# An antibody Fv against a DUF6894 protein

An arginine sits on a strand of the target, a DUF6894 domain-containing protein from Sphingomonadales, with hydrophobic residues just before it and a glutamate just after. This strand, nearby helices and several aspartates make up the site addressed by an antibody Fv. Every structure and binding outcome here is predicted by computation, and none is measured.

Target sequence: MPHFHFHVSNGTGETRDEEGVDLPDLDAAHARALSGIRSILREELGRGVLDFGGMIRITDPQGRLVREVPFDSAVEVRRSGRPR

Starting Fv: VH: QVQLVQSGAEVKKPGASVKVSCKASGYTSKYYEINWMRQAPGQGLEWMGWIKRKNGDTTYADKFQGRVTFTLDTSISTAYMELSRLRSDDTAVYYCARSYETEKILDYWGQGTLVTVSS VL: DVVMTQSPLSLPVTLGQPASISCRSSQSLLNKNGQTLLHWYLQKPGQSPQLLIYLVSFKASGVPDRFSGSGSGTDFTLKISRVEAEDVGVYYCMQSLQTPLTFGQGTKLEIK

This is the structural model for those sequences.
């Protein structure tokens, strides 16, 4: 299985994923990145903040960039009509 | 499982139009594009353009500008390619394929739609 | 437009022997993020093209280990260490750095 690393970047800098994980393909790596983003956003929301300015950079073990996954690609934000 | 399923073969006369559909199933995201390619008999692949799922923006290769229109019906996850003013050298297999907006890797392809233009 | 030039265009190979396909671009395919936007596709007889190698050297899902991609700048190579009967088809390189997306002419691999 290919090995992927998931590095997080946001307004506070970059958090590197030194261990990585074996996943079968880019689709699986992308899905894992989306799940990771949602976990980060969930924790930020617990502190009353929702910052979509970050991304996860998916790399191989040598640091070659495979895909950048923006935080706002992991969620759909809706502002449905307000109750009257 | 991502899968792209295209509409069936078409036979057209010169001067007519054809509309080919491409229905995506499986994982969907607004950051993917649907690309259109064609392949004339015995020839190589030629990119015609794309439509972005995010906002419906289109880019057409210059050769097809003015004759091709891409549209998208997100409610049924279906993209359309309409080619007008058909001529005999438009006879080809037409493919749709998706790409992610940043790397533009054509990772999943439809099965192809043969369009034959003959008088 | 970025011109993609493949060689050879016809590649008869003895079963079990290695094969090598060259692809050259008219300009560098390196983007601002340090990625080289060169991909390889295989079109088996009677089928649609399928992704084989992306970003020069990453194998797509289900691609056997006998396939490898390499290169940098403008010169790229696809290698098959031991050709099998199922490898017959037309191989295309493609650049995705800028529109229009462009393919090489194709290399037809045949068992001789």
């Amino acid at each position: 299985m290919p090995h992927f690393h998931f590095h997080v970047s946001n307004g506070t800098g970059e958090t590197r994923d030194e261990e990585g994980v074996d996943l079968p393909d880019l689709d699986a790596a992308h899905a894992r990145a989306l799940s990771g983003i949602r976990s980060i956003l969930r924790e930020e929301l617990g502190r009353g903040v929702l910052d979509f300015g970050g991304m996860i950079r998916i790399t191989d073990p040598q640091g070659r960039l495979v895909r950048e996954v923006p935080f706002d690609s992991a969620v759909e934000v809706r502002r449905s009509g307000r109750p009257r | 499982q991502v899968q792209l399923v295209q509409s069936g073969a078409e036979v057209k006369k010169p001067g007519a139009s054809v509309k080919v559909s491409c229905k995506a199933s499986g994982y969907t995201s607004k950051y993917y594009e649907i690309n259109w390619m064609r392949q004339a008999p015995g020839q190589g692949l030629e990119w015609m353009g794309w439509i972005k799922r995010k906002n419906g923006d289109t880019t057409y290769a210059d050769k097809f500008q003015g004759r091709v229109t891409f549209t998208l019906d997100t409610s049924i996850s279906t993209a359309y390619m309409e080619l007008s003013r058909l001529r005999s050298d438009d006879t080809a297999v037409y493919y749709c394929a998706r790409s992610y907006e940043t790397e533009k890797i054509l990772d999943y392809w439809g099965q192809g739609t043969l369009v034959t233009v003959s008088s | 437009d970025v011109v993609m030039t493949q060689s050879p265009l016809s590649l008869p190979v003895t079963l079990g022997q290695p094969a090598s396909i060259s692809c050259r671009s008219s300009q560098s395919l390196l983007n601002k993020n340090g990625q080289t936007l060169l991909h390889w596709y295989l079109q088996k007889p009677g089928q649609s093209p399928q992704l084989l190698i992306y970003l020069v050297s990453f194998k797509a899902s289900g691609v056997p280990d006998r396939f490898s991609g390499s290169g940098s700048g403008t010169d790229f190579t696809l290698k098959i260490s031991r050709v099998e009967a199922e490898d017959v088809g037309v191989y295309y390189c493609m650049q995705s750095l800028q529109t229009p997306l462009t393919f090489g002419q194709g290399t037809k691999l045949e068992i001789k």

HC and LC mark the binder's heavy and light chains, and numbering runs sequentially along each chain. Each variant is built on the current lead, initially the starting Fv.

## The strand and the light-chain loops

The first variant combines HC Y31Q/E103Q with LC N33M/F58E. HC Y31 hydrogen-bonds to target D72 and rests on S73, while HC E103 forms a salt bridge with target R67. LC N33 contacts target L65 and E68, and LC F58 lies against target D60, R64 and V66. The calculation strongly disfavors the set and yields no reliable pose. Removing a charge pair and putting a carboxylate near target D60 are plausible costs, but they cannot be separated.

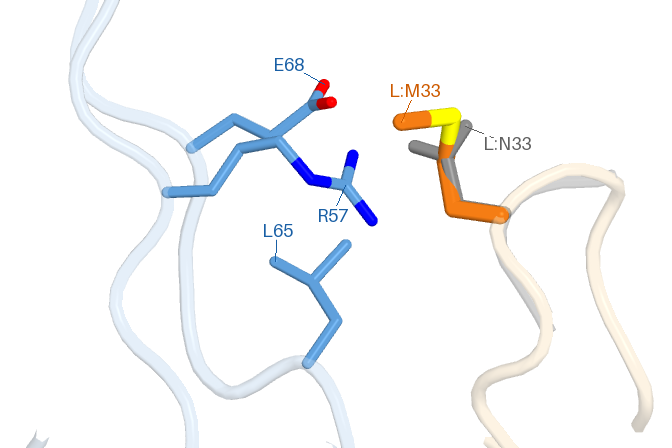
LC N33M is laid onto the earlier pose, with the old side chain gray, the new one orange, and target R57, L65 and E68 blue. The close-ups each come from a single predicted structure, whose polar contacts are dashed; the text goes by what most predictions agree on, which may be fewer bonds.

LC F58Y/S61R changes two CDR-L2 residues: the phenylalanine over target D60, R64 and V66, and a serine against target D25. This pair is favored and becomes the current lead. LC Y58 still covers target D60 and V66 and adds a hydrogen bond to D60. LC R61 reaches target P24 and forms a salt bridge with D25, while LC S57 loses its hydrogen bond to target R64. Both new side chains offer donors to acidic neighbors, so either could account for the gain.

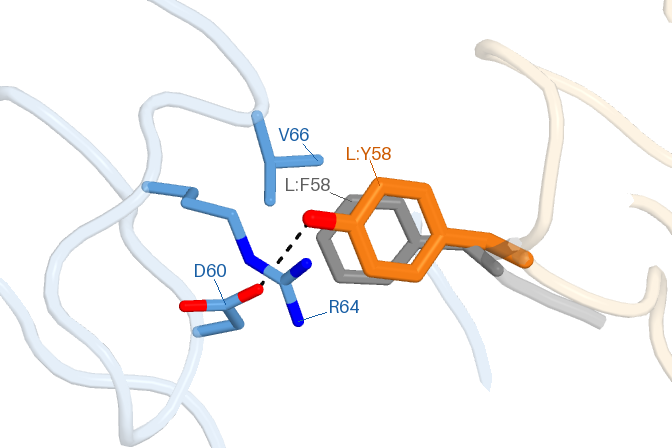
LC F58Y is shown with target D60, R64 and V66.

## Heavy-chain CDR-H1 and CDR-H3

In CDR-H1, HC K30V/Y31H replaces a lysine that hydrogen-bonds to the target D72 backbone and a tyrosine that bonds to D72 while lying across target P70, D72 and S73. The calculation is indifferent, and the current lead stays. HC V30 makes no lasting contact, and HC H31 retains only target S73. The hydrogen bonds to target D72 appear dispensable in this background.

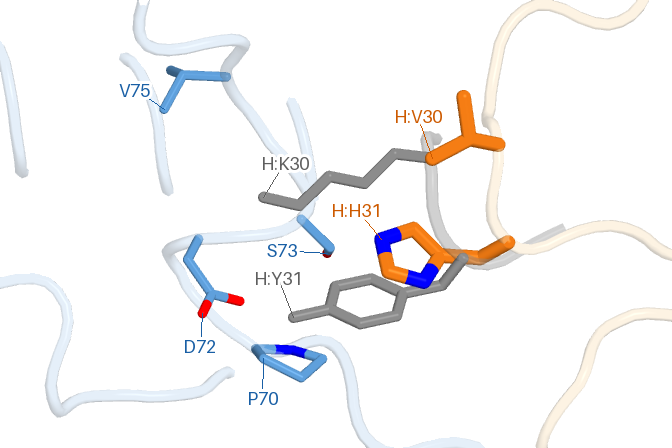
HC K30V/Y31H is shown with target P70, D72, S73 and V75.

HC T102D puts an acid at a CDR-H3 position with no persistent target contact. It is strongly disfavored. The aspartate finds no partner either, so contacts do not explain the result. One possibility is that a charge between HC E101 and E103 unsettles an already acidic loop.

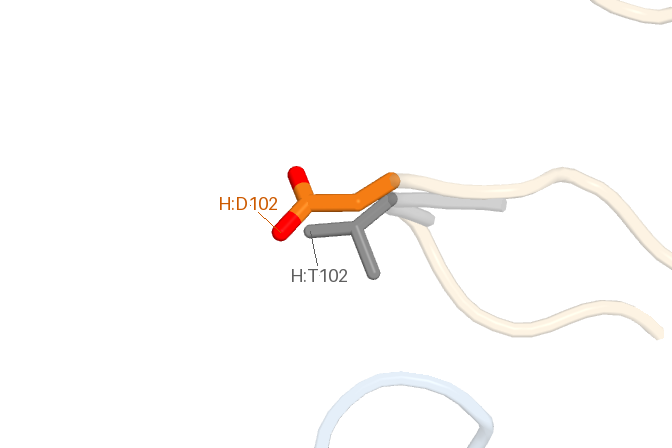
HC T102D is shown with the old binder laid onto the new pose and no target residue near enough to draw.

Next door, HC E101Y replaces a glutamate that also lacks a regular partner on the target. The calculation favors this mutation, and it joins the current lead. HC Y101 settles against target P70, and aromatic packing on proline is a likely source of the gain. The surroundings shift too: HC Y27 gains a hydrogen bond to the target S73 backbone, and LC R61 pairs with target D27. HC R98 gives up that same aspartate, and HC Y32 loses its hold on target H30.

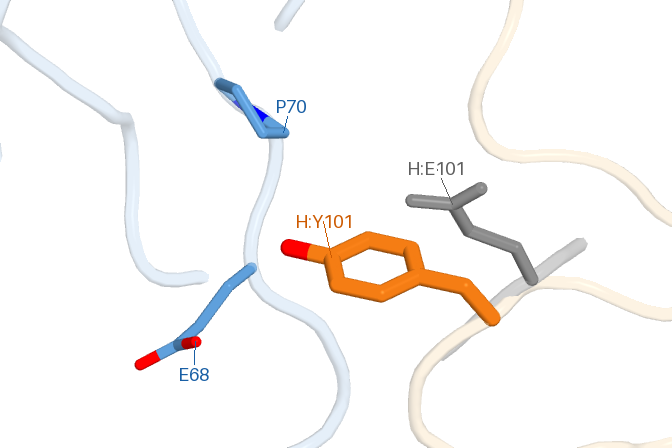
HC E101Y is shown with target E68 and P70.

HC T102D is now tried beside HC Y101, where the threonine still makes no stable contact. Again the calculation disfavors it by a wide margin. HC D102 lies near the like-charged target E68, and HC Y27 loses its bond to target S73. Repulsion may contribute in this loop arrangement, which still carries HC E103.

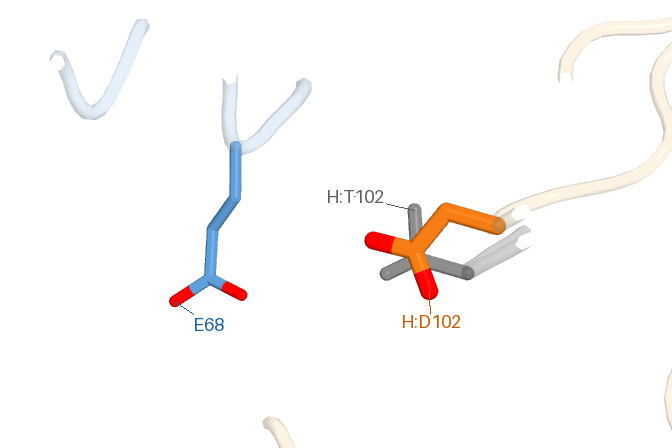
HC T102D is shown with target E68.

HC Y27F removes the hydroxyl from a CDR-H1 tyrosine that leans on target L34 and hydrogen-bonds to the S73 backbone. The variant is strongly disfavored. Phenylalanine keeps neither contact, and the salt bridge from HC K30 to target D72 disappears, although others form at target D25 and D27. The hydroxyl probably holds the ring in place, and perhaps the loop with it.

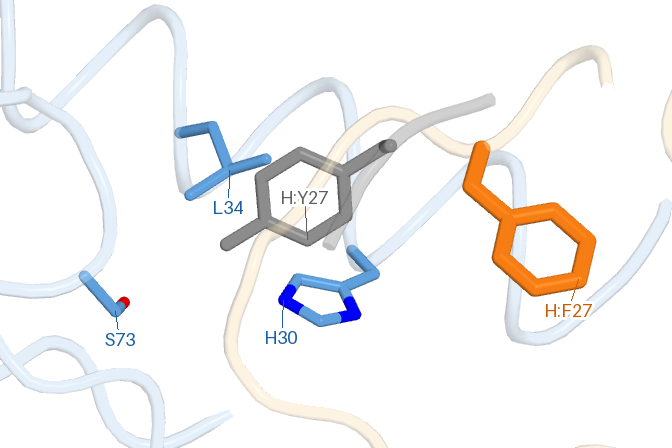
HC Y27F is shown with target H30, L34 and S73.

HC E103F exchanges the glutamate paired with target R67 for an aromatic ring. It is neither favored nor disfavored, and it is not carried forward. HC F103 lies on target L65 and V66, HC T102 meets target R67, and HC Y100 and Y101 engage target E68. These gains seem to offset the lost salt bridge and the packing that LC N33 and Q35 surrender at target L65.

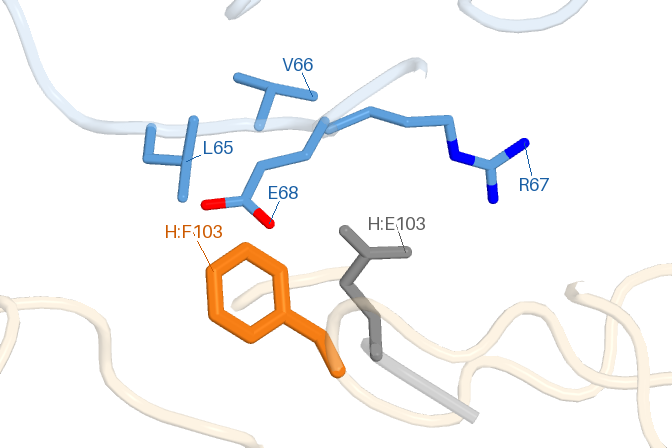
HC E103F is shown with target L65, V66, R67 and E68.

## The target helices and their surroundings

HC S29H/D107F comes together with LC Y54M/R61S. HC S29 touches target S73, and HC D107 sits close to the like-charged target D27. Framework residue LC Y54 rests on target L26, while LC R61 contacts target D25 and pairs with D27. The calculation heavily disfavors the combination, and the Fv cannot be placed with confidence. Any relief of repulsion is presumably outweighed by lost packing or added bulk.

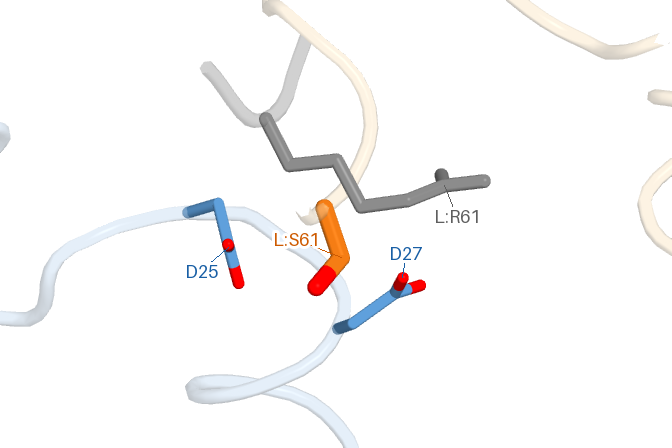
LC R61S is shown with target D25 and D27.

Another variant joins HC Y27Q/Y31F/D107L to LC Y58F. It alters the acid near target D27 and three hydrogen-bonding tyrosines: HC Y27 at target S73, HC Y31 at target D72, and LC Y58 at target D60. This too is strongly disfavored, with no dependable pose. Stripping several hydroxyls at once may be costly, and the HC Y27F result suggests that changing HC Y27 could be enough.

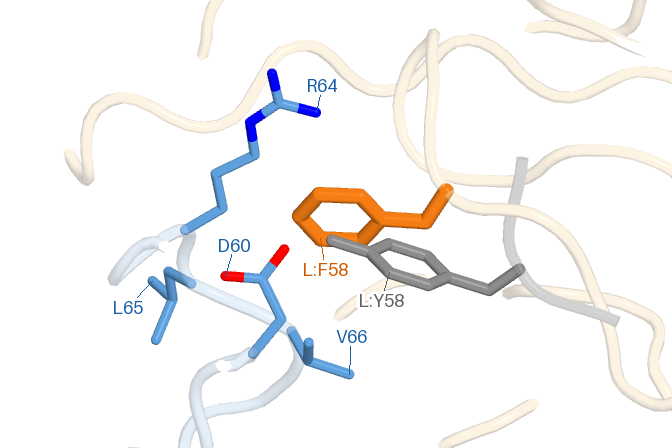
LC Y58F is shown with target D60, R64, L65 and V66.

HC Y27I substitutes a branched aliphatic side chain for the tyrosine spanning target L34 and S73. The calculation disfavors it. Isoleucine holds on to neither residue, LC R61 shifts its salt bridge from target D27 to D25, and HC R98 picks up target D27. Hydrophobicity alone seems insufficient here.

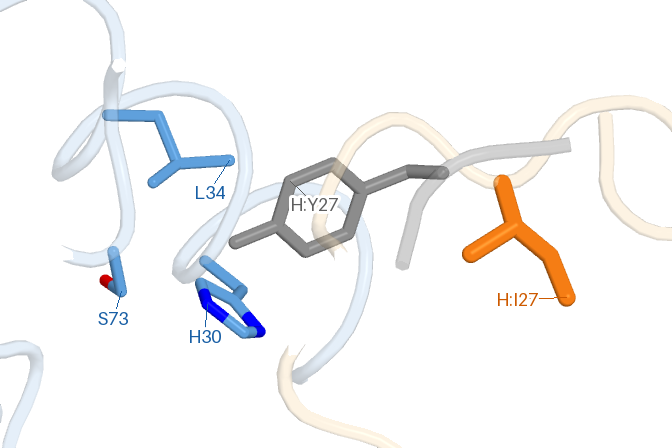
HC Y27I is shown with target H30, L34 and S73.

Back at the strand, HC T102D/E103F changes both the unengaged threonine and the glutamate paired with target R67. The pair is disfavored. HC D102 hydrogen-bonds to the target E68 backbone and HC F103 covers target L65 and V66, but neither forms a salt bridge with R67. HC Y27 also leaves target L34 and S73. Since HC E103F alone is neutral, the aspartate appears to carry the cost in this background.

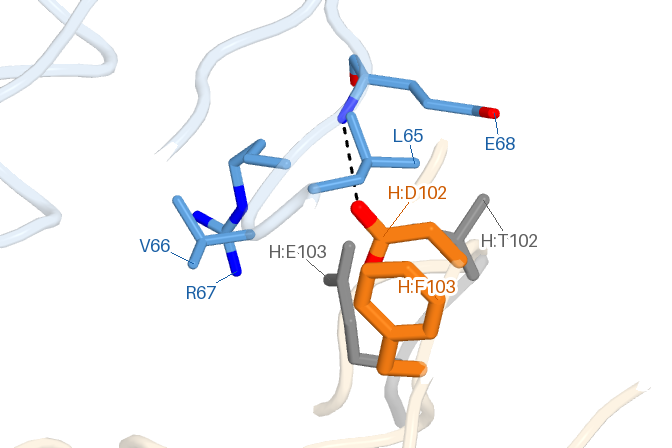
HC T102D/E103F is shown with target L65, V66, R67 and E68.

With HC Y27V, a short side chain replaces the ring that reaches target L34 and S73. The calculation disfavors this sharply. Valine makes no sustained contact, HC K30 loses its salt bridge to target D72, and HC Y31 comes off target P70. This fits the idea that HC Y27 helps seat the rest of CDR-H1.

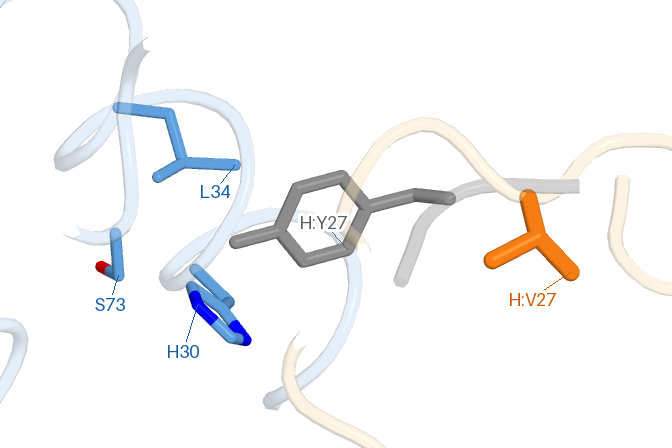
HC Y27V is shown with target H30, L34 and S73.

HC Y27L/E103G alters the same tyrosine, on target L34 and S73, along with the partner of target R67. The double mutation is strongly disfavored. Neither new residue engages the target, and HC R98 ends up near the likewise positive target R67. Both heavy-chain loops probably lose support, though the share of each mutation is unknown.

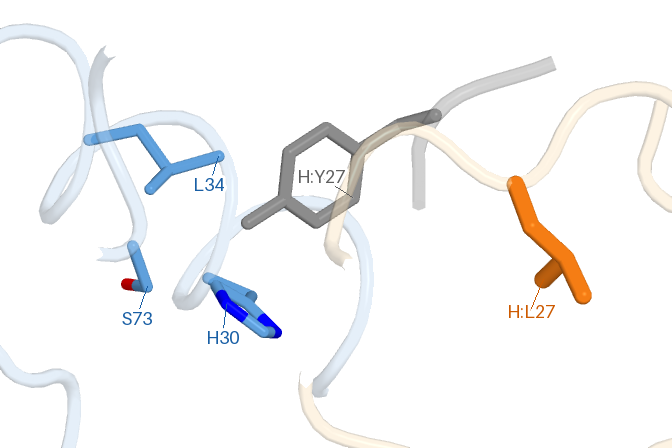
HC Y27L is shown with target H30, L34 and S73.

LC R61K keeps the positive charge of a residue that touches target D25 and pairs with D27. The calculation shows no real preference, so arginine stays. Lysine preserves the contact with target D25 but not the salt bridge, which suggests that this particular ion pair adds little.

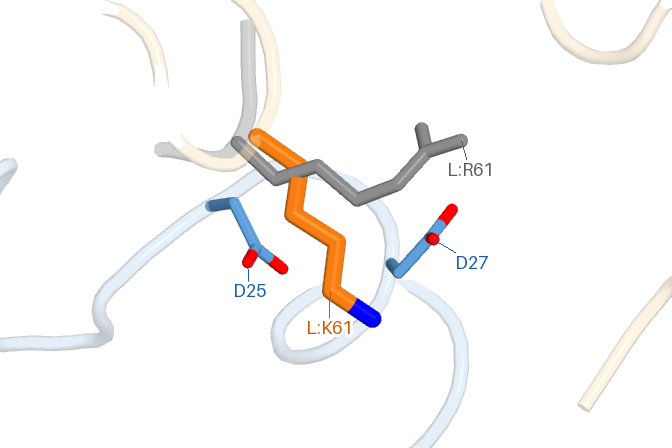
LC R61K is shown with target D25 and D27.

## CDR-H3 and its neighboring loops

HC R53L/T102D/E103F is combined with LC L37Y. Of the original residues, only HC E103 has a consistent partner, target R67; HC R53 lies in CDR-H2 and LC L37 in CDR-L1. The calculation favors this variant, and all four mutations enter the current lead. HC D102 now forms a salt bridge with target R67 as well as bonding to the E68 backbone, and HC F103 covers target L65 and V66. HC Y101 gains target E68 and LC Y58 bonds to target R64, while LC N33 and Q35 lose packing on the strand.

Only HC R53L and LC L37Y distinguish this from the disfavored HC T102D/E103F, yet neither new residue has a lasting target contact. One or both may act indirectly, perhaps by positioning CDR-H3 so that its aspartate reaches target R67.

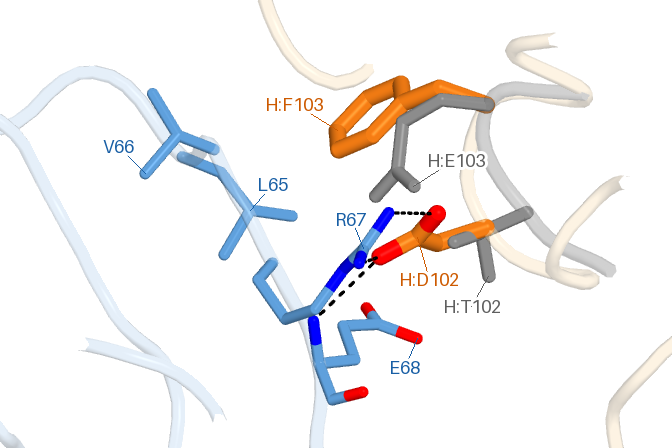
HC T102D/E103F is shown in this variant with target L65, V66, R67 and E68.

HC Y27Q/Y32Q/D102Y is paired with LC Q35L. HC Y27 spans target L34 and S73, HC Y32 only grazes target H30, and HC D102 holds target R67 and E68. LC Q35 hydrogen-bonds to the target L65 backbone. The variant is strongly disfavored and gives no trustworthy pose. The likely cost is the joint removal of the CDR-H1 tyrosine anchor, a charge pair and polar groups that bond to the strand backbone.

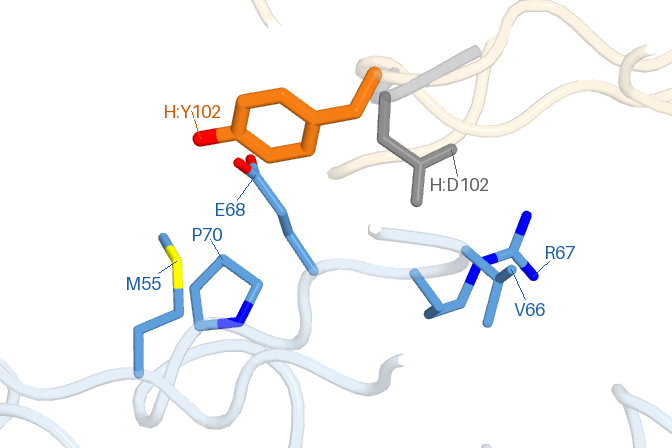
HC D102Y is laid onto the earlier pose with target M55, V66, R67, E68 and P70.

## The whole interface

The best design carries HC R53L/E101Y/T102D/E103F and LC L37Y/F58Y/S61R. The calculation strongly favors it over the starting Fv and predicts its interface with confidence.

Final Fv: VH: QVQLVQSGAEVKKPGASVKVSCKASGYTSKYYEINWMRQAPGQGLEWMGWIKLKNGDTTYADKFQGRVTFTLDTSISTAYMELSRLRSDDTAVYYCARSYYDFKILDYWGQGTLVTVSS VL: DVVMTQSPLSLPVTLGQPASISCRSSQSLLNKNGQTYLHWYLQKPGQSPQLLIYLVSYKARGVPDRFSGSGSGTDFTLKISRVEAEDVGVYYCMQSLQTPLTFGQGTKLEIK

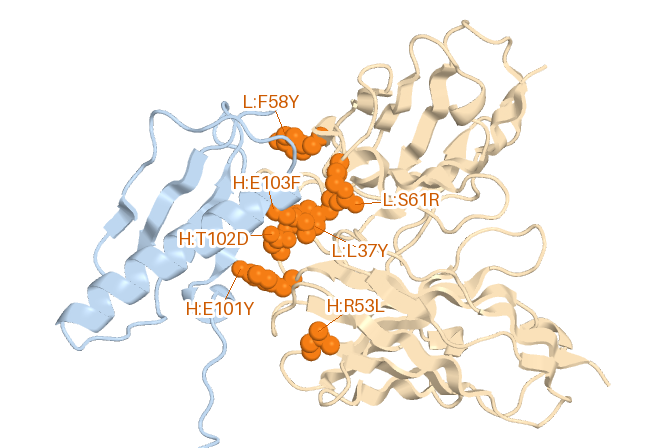
The whole complex is shown with the target pale blue, the binder pale orange, and side chains that differ from the start as orange spheres.

The predictions most clearly favor tyrosine at HC 27, with its ring on target L34 and a hydrogen bond to the S73 backbone. Phenylalanine, isoleucine and valine each fall short. Along the strand, they favor tyrosine at HC 101 against target P70. Target R67 can pair with HC E103, or with HC D102 while HC F103 covers target L65 and V66, but the second arrangement is favored only in the variant that adds HC R53L and LC L37Y.

On the light chain, the favored combination is tyrosine at LC 58, by target D60 and V66, with a long basic residue at LC 61, by target D25. Arginine and lysine serve about equally there. HC 30 and 31 also tolerate some change.

The predictions argue against replacing HC Y27, against aspartate at HC 102 without its accompanying mutations, and against changing several established contacts on both chains at once.